Q: The target is a DUF1844 domain-containing protein from a Poribacteria bacterium: MAEASNESSDSSQSTQDRPKLPPVDFSAFIAELGMTAVTYLGGYQNPETKEVLVDLEMAKRTIDTIDLLKEKTKGNLTAPESNLLDNTLYNLRMTYIRIANNPPPPPTPGTSESGSEAPSEETKPENE

The starting design is a 63-residue minibinder: QFFPHYRLFLYFFKDKEMIYKMLRMIMGADEEVEELVKKAYKKFVKILDVVKEEEKEEKKKSQ

Predicted complex (target, then binder):
Amino acid sequence: MAEASNESSDSSQSTQDRPKLPPVDFSAFIAELGMTAVTYLGGYQNPETKEVLVDLEMAKRTIDTIDLLKEKTKGNLTAPESNLLDNTLYNLRMTYIRIANNPPPPPTPGTSESGSEAPSEETKPENE
Amino acid sequence: QFFPHYRLFLYFFKDKEMIYKMLRMIMGADEEVEELVKKAYKKFVKILDVVKEEEKEEKKKSQ
């Protein structure tokens, strides 16, 4: 008699090899914030539309968040962690100043048309 | 939890060299931080994988 199995929870979950989130890590968290700030500073271009995102207010907010973390962790970081945080703030602030003083031009509106089978293919999506 | 920007990162996900290059540019490339930057890069990419799987699951629900 098969009554020794009172399992019943099974509905399949382990779907395919879903990656697990890594353990929390301070430098990885700063990296997330740094990449977020770079995104708002035009550091990424959408590969299909050639657009870049420049939002100086959100970039500054992200940089200020990293600065807040530096203040709240003062005296509690290893020397490499402190250097990494200082480097991040310095480089993001320099980039912020550069973009604020020399905003990139707006994306060209003909980016999608350049690929529209026109015999002359060239176009120059001068985004940055 | 802080994933709202990771969808923008997914456009660059397959270009891991660009991600690493960006991290070195913003966090430093000197010897003192090099190992932390490598560690941060590996974890950043791992989180991108999780977000990518999450989007894949959402698209399956639309069928």

How does it sit on the target?

A: All structures and binding outcomes here are computed, not measured. The binder uses three helices. Helix 1 lays Phe9 against target Met35 and Thr36, and Phe12 against target Tyr44 and Gln45. Helix 2 puts Leu23, Ile26 and Met27 against the target helices bearing Ala31, Met35 and Leu84. Helix 3 runs from target Asn83, past Ser27, to the loop around Pro22. Each trial mutates the parent sequence, meaning the best design so far.

Q: What does Leu23Gly do?

A: Predicted binding is greatly reduced. Leu23, in helix 2, rests against target Ala31 and Met35, whereas glycine only grazes Met35. It probably leaves a hydrophobic gap and loosens the helix, and new contacts from helix 1 do not compensate.

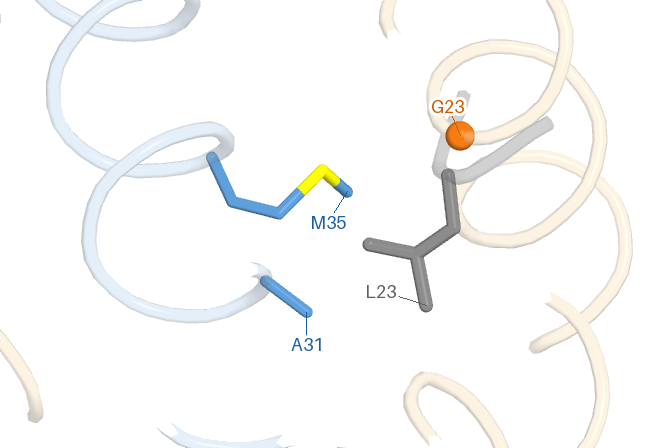
Leu23Gly beside target Ala31 and Met35, with the old side chain gray, the new one orange and target residues blue. Each close-up shows one of several predicted models, with close polar atoms joined by dashes; a bond that most other predictions lack is treated as absent in the text.

Q: And Phe9Leu + Phe12Leu + Lys46Tyr + Val50Pro?

A: This variant comes out far behind in the prediction. Leu9 trades target Thr36 for Glu32, and Leu12 keeps target Tyr44 but loses Gln45. In helix 3, Tyr46 gains a hydrogen bond to the target Lys20 backbone, while Pro50 lets go of target Pro19 and Leu21. Smaller side chains in helix 1 and a helix-breaking proline are both plausible causes.

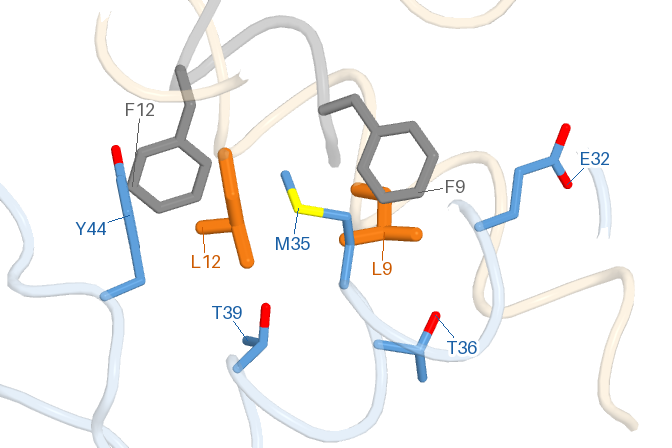
Phe12Leu and Phe9Leu near target Glu32, Met35, Thr36, Thr39 and Tyr44, with the old binder laid onto the new pose.

Q: How does Leu23Ala + Gly28Ala fare?

A: It underperforms in silico. Ala23 holds target Met35 but cannot reach Ala31, and Ala28, in a loop, only brushes target Asn87 and Asn91. The binder's hydrogen bonds from Met25 to target Asn91 and from Glu32 to target Asn83 also disappear. Shortening Leu23 again looks costly, though Ala28 may contribute.

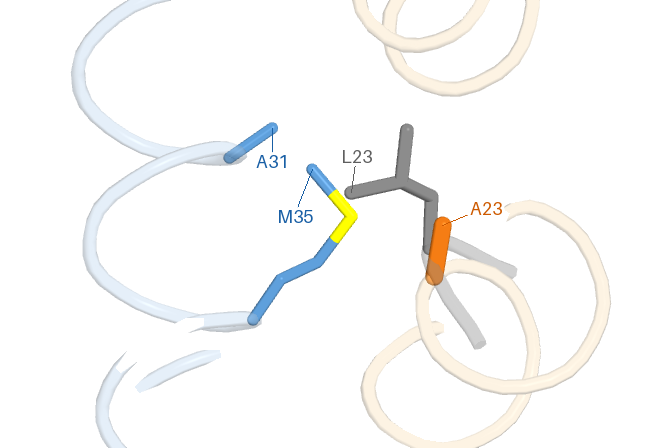
Leu23Ala beside target Ala31 and Met35.

Q: What about Phe12Leu + Leu36Ile + Ile47Asp + Val50Leu?

A: Predicted binding is sharply reduced, and the variant has no reliable placement, so its contacts cannot be read. In the parent, Leu36 sits among target Ser27, Pro80, Glu81 and Leu84, while Ile47 and Val50 cover the target's Pro22 loop. Charged aspartate against a proline ring and the loss of the Phe12 ring are suspects, but neither is isolated.

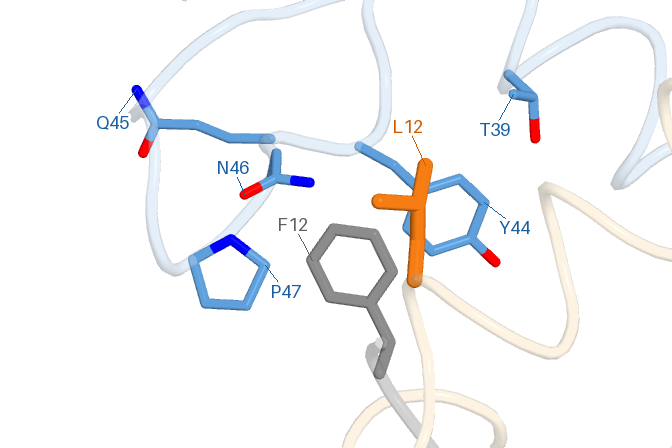
Phe12Leu near target Thr39, Tyr44, Gln45, Asn46 and Pro47, with the variant laid onto the earlier design's pose.

Q: What happens with Tyr6Asp + Tyr11Arg + Asp49Gly + Glu53Arg?

A: The set is predicted to destabilize the complex. Tyr6 lies against target Glu32 and hydrogen-bonds to it; Asp6 does neither and may be repelled. Arg11 loses a faint touch on target Asn46 and Pro47, while Arg53 settles against target Pro19. Gly49 makes no lasting contact but could weaken helix 3.

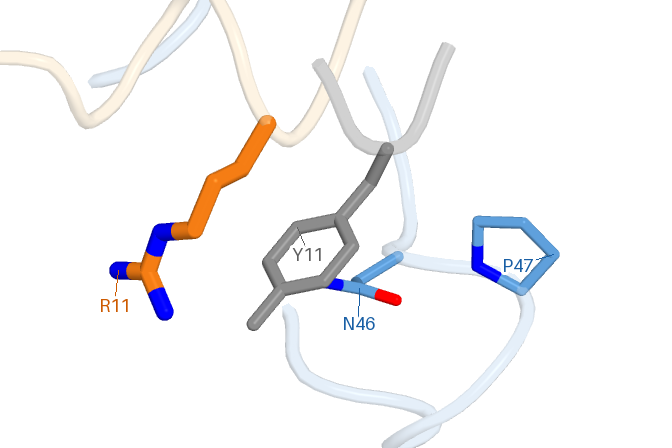
Tyr11Arg near target Asn46 and Pro47.

Q: And Lys43Thr?

A: It outperforms the parent in silico and becomes the new parent sequence. Thr43, in helix 3, keeps target Pro22 and Ala28 but gives up the lysine's salt bridge to target Asp25. Binder Leu36 gains a backbone hydrogen bond with target Ser27, although Tyr6 loses its bond to target Glu32. The shorter side chain may let helix 3 seat better.

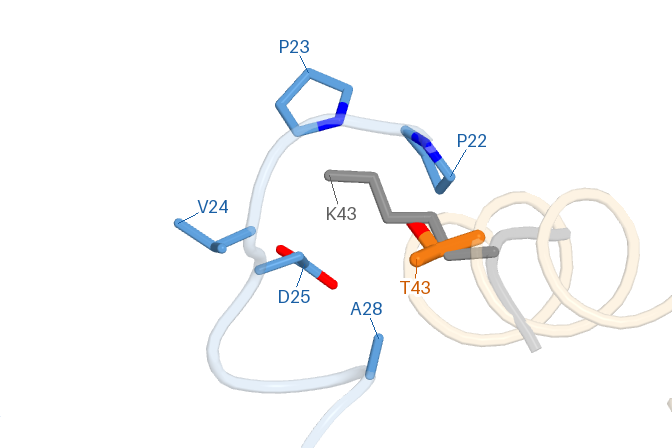
Lys43Thr beside target Pro22, Pro23, Val24, Asp25 and Ala28.

Q: What does Ile26Val do?

A: Predicted binding is essentially unchanged, so Ile26 stays. In helix 2, the smaller valine loses target Met35, Val38 and Thr88, but retains Gly34, Leu92 and the backbone hydrogen bond to Asn91. What remains is apparently enough.

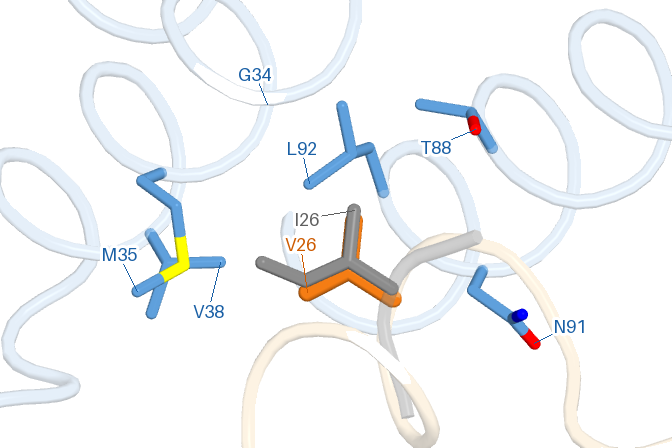
Ile26Val among target Gly34, Met35, Val38, Thr88, Asn91 and Leu92.

Q: How about His5Gln + Met22Ala?

A: The pair comes out ahead in the prediction, and both mutations are carried forward. Gln5 only skims target Thr36, where histidine sat firmly. Ala22 keeps target Met35 and adds Tyr44. In helix 1, Leu8 picks up target Thr39 and Leu53, and Phe9 picks up target Glu32. Removing methionine's bulk may let the surfaces close up, but the credit cannot be divided.

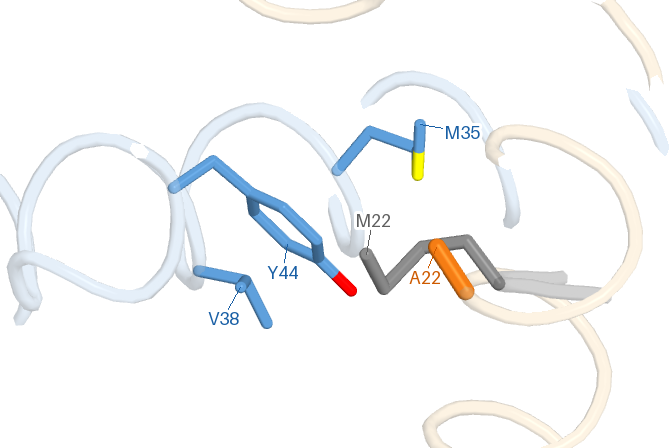
Met22Ala beside target Met35, Val38 and Tyr44.

Q: And Gln1Asp + Tyr11Gln + Leu36Trp + Lys46Met?

A: This variant underperforms badly in silico. Trp36 loses target Leu84 and the backbone hydrogen bond with Ser27, suggesting that its ring is too bulky. Gln11 drops the hydrogen bonds that Tyr11 makes in this parent to target Asn46, Thr49 and Glu51. Met46 still meets target Pro22, and position 1 remains free of the target.

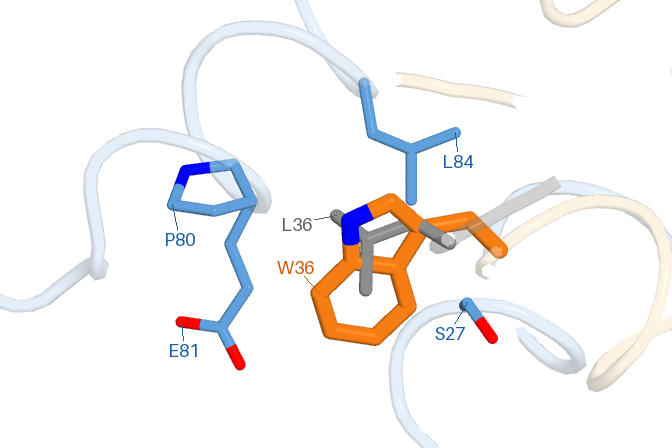
Leu36Trp among target Ser27, Pro80, Glu81 and Leu84.

Q: What comes of Phe13Ile + Met27Tyr + Asp30Asn + Ala40Pro?

A: Predicted binding is reduced. Ile13, in a loop, keeps target Tyr44 but loses Met35. Tyr27 leaves target Ile30 and Ala31 and hydrogen-bonds to Thr88, while Asn30 drifts from target Asn87. Pro40 adds target Ala31 but may distort helix 3. Poorer cover of the hydrophobic patch is one possible explanation.

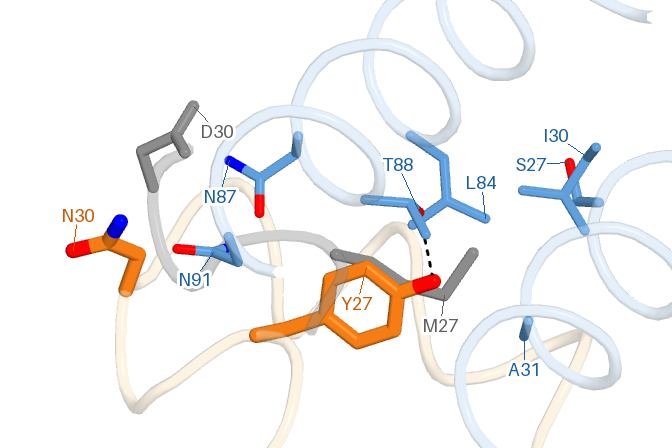
Met27Tyr and Asp30Asn near target Ser27, Ile30, Ala31, Leu84, Asn87, Thr88 and Asn91.

Q: And Leu8Ile + Asp30Asn + Glu32Ser + Ile47Phe?

A: Together they come out behind in the prediction. Ile8 loses target Leu53 and only grazes Thr39, and Ser32 lacks the glutamate's hydrogen bond to target Asn83. Asn30 touches target Asn87 as lightly as aspartate does. Phe47 adds target Leu21 to Pro22, which seemingly cannot offset the losses.

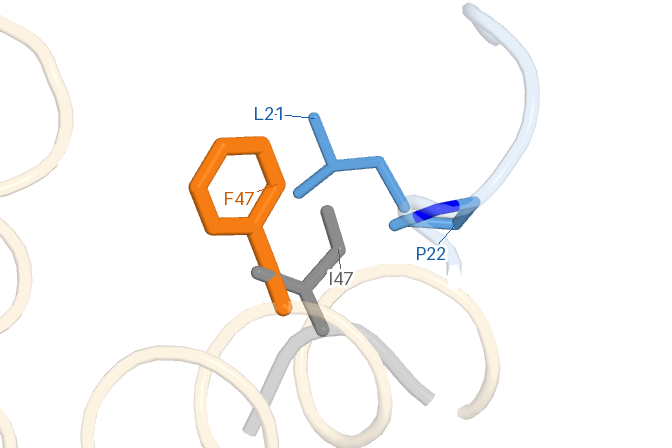
Ile47Phe beside target Leu21 and Pro22.

Q: What about Met25Thr + Ala40Trp?

A: They are predicted to destabilize the complex severely. Thr25 preserves the backbone hydrogen bond to target Asn91, and Trp40 meets target Ser27 and Ala28 as alanine does. However, binder Leu23 loses target Ala31, and Leu36 loses target Leu84 and its bond with Ser27. Tryptophan probably wedges the surfaces apart, though threonine could also weaken helix 2.

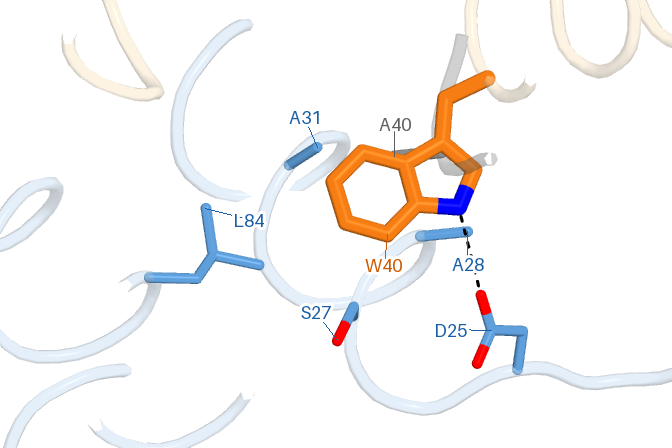
Ala40Trp near target Asp25, Ser27, Ala28, Ala31 and Leu84.

Q: How does Val50Tyr fare?

A: It comes out level in the prediction, and Val50 stays. Tyrosine adds target Lys20 to Pro19 and Leu21, and binder Ile47 also reaches Leu21. Extra contact with this possibly flexible target loop seems to count for little.

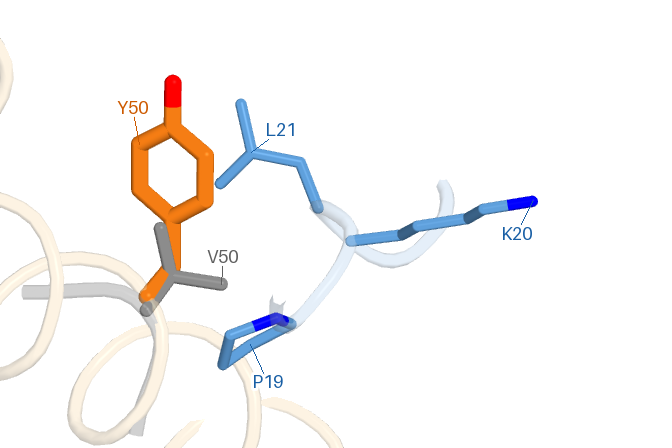
Val50Tyr beside target Pro19, Lys20 and Leu21.

Q: And Tyr11Lys + Phe12Tyr + Lys56Glu + Lys59Glu?

A: Predicted binding is improved, and this becomes the parent sequence. Tyr12 covers the same target residues as phenylalanine: Thr39, Tyr44, Gln45, Asn46 and Leu53. Lys11 gives up the tyrosine's hydrogen bonds, so those appear dispensable. Glu56 and Glu59, near the end of helix 3, have no lasting target contact. The contacts do not explain the gain.

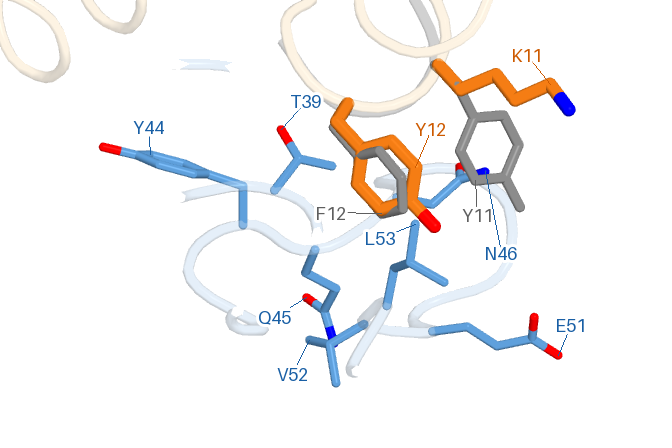
Phe12Tyr and Tyr11Lys near target Thr39, Tyr44, Gln45, Asn46, Glu51, Val52 and Leu53.

Q: What does Glu32Gln do?

A: Predicted binding holds about steady, and the binder keeps Glu32. Glutamine loses the hydrogen bond to target Asn83, merely brushing it and Pro80. That bond appears to matter little, so its loss is an unlikely explanation for the earlier setbacks.

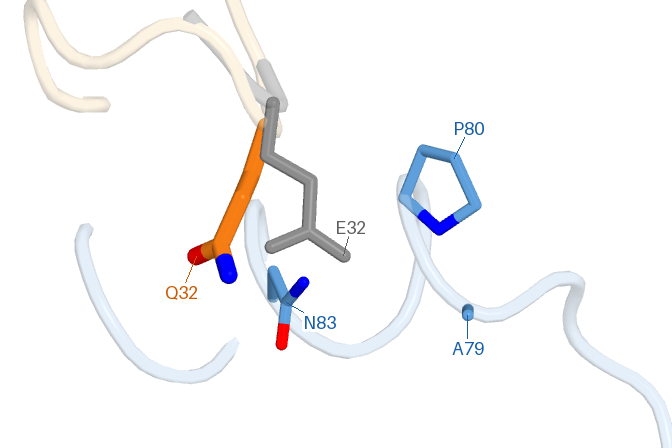
Glu32Gln near target Ala79, Pro80 and Asn83.

Q: How about Phe3Trp + Ile26Val + Glu32Tyr + Leu36Phe?

A: The combination falls far behind in the prediction. Trp3 leaves target Leu21, Tyr32 leaves target Asn83, and Val26 loses target Met35, Thr88 and Leu92. Phe36 keeps target Pro80 and Leu84 but loses Ser27 and Glu81. Since Ile26Val alone is neutral in an earlier parent, suspicion falls on the new aromatics, particularly another ring at position 36.

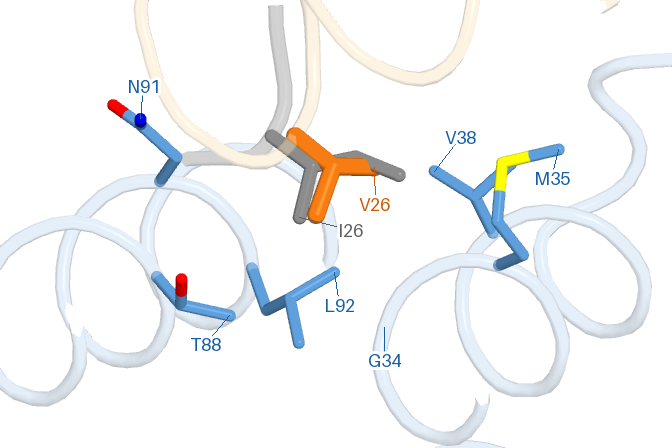
Ile26Val among target Gly34, Met35, Val38, Thr88, Asn91 and Leu92.

Q: And Tyr12Arg + Lys46Glu?

A: This pair underperforms in silico. Arg12 keeps target Thr39 and Tyr44 but loses Gln45, Asn46 and Leu53, and binder Ile19 slips off target Met35. Glu46 rests on target Pro22 just as lysine does. A flexible, charged chain probably fills the site at position 12 less well than a flat ring.

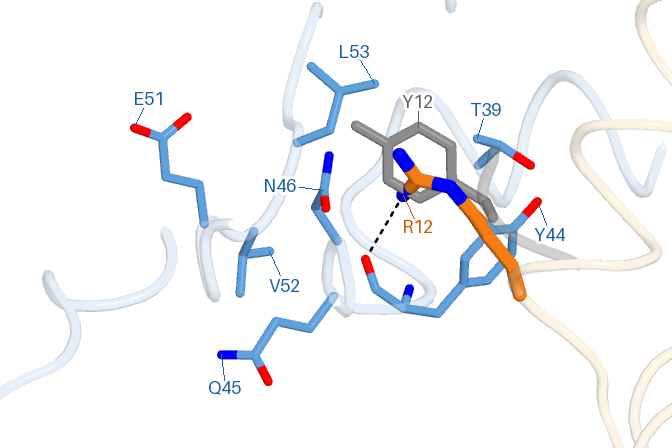
Tyr12Arg near target Thr39, Tyr44, Gln45, Asn46, Glu51, Val52 and Leu53.

Q: What happens with Gln5His + Phe13Tyr + Leu23Met + Asp30Phe?

A: Predicted binding is heavily reduced, for reasons the contacts leave unclear. Tyr13 still meets target Met35 and Tyr44, Met23 still meets target Ala31 and Met35, and His5 gains a hydrogen bond to target Glu32. Phe30 replaces the hydrogen bond that Asp30 makes to target Asn87 in this parent with nonpolar contact, which may suit that amide poorly.

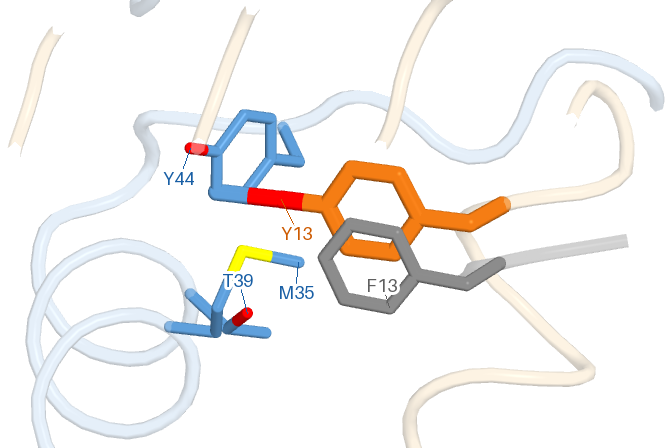
Phe13Tyr beside target Met35, Thr39 and Tyr44.

Q: And Lys46Glu by itself?

A: Predicted binding shows no real change, so Lys46 stays. Either side chain lies against target Pro22, and the charge seems unimportant. This points to Tyr12Arg as the cause of the loss when the two are paired.

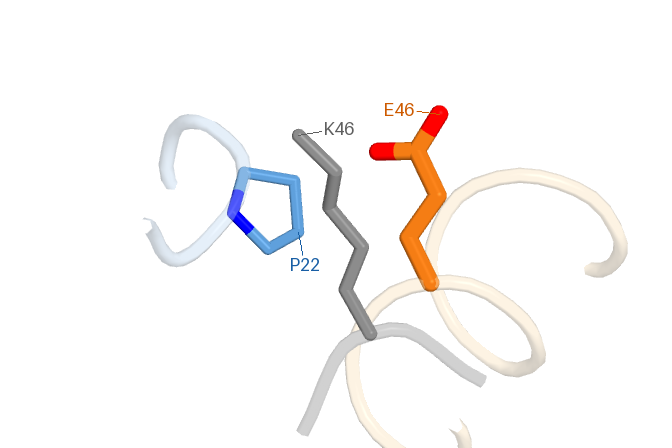
Lys46Glu beside target Pro22.

Q: Which design is best overall?

A: The one carrying His5Gln + Tyr11Lys + Phe12Tyr + Met22Ala + Lys43Thr + Lys56Glu + Lys59Glu. It far outperforms the starting design in silico, and its interface is predicted with confidence.

Its sequence is: QFFPQYRLFLKYFKDKEMIYKALRMIMGADEEVEELVKKAYKTFVKILDVVKEEEEEEEKKSQ

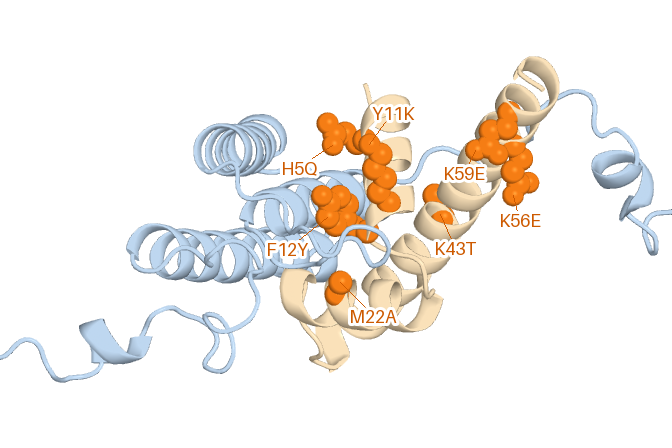
The whole final complex, with the target pale blue, the binder pale orange and side chains that differ from the start as orange spheres.

Q: What does this target want from a binder?

A: The predictions favor closely fitted hydrophobic cover around target Ala31, Met35 and Leu84, supplied by binder Phe9, Phe13, Leu23, Ile26, Met27 and Leu36. Leucine at position 23 has the most direct support, while position 26 also accepts valine. Position 12 favors an aromatic ring against target Thr39, Tyr44 and Leu53, with Leu8 alongside.

Compact side chains appear to suit the close approaches: threonine at 43 against target Pro22 and Ala28 and, on evidence from combined mutations, alanine at 22 and 40. The final design also has backbone hydrogen bonds with target Ser27, Asn87 and Asn91. By contrast, the salt bridge from position 43, the hydrogen bond from 32, the charge at 46 and extra bulk at 50 bring no predicted advantage.

The predictions argue against shrinking Leu23 or putting arginine at 12. More tentatively, since these mutations never appear alone, they disfavor leucine at 12, large rings at 36 or 40, and proline in helix 3.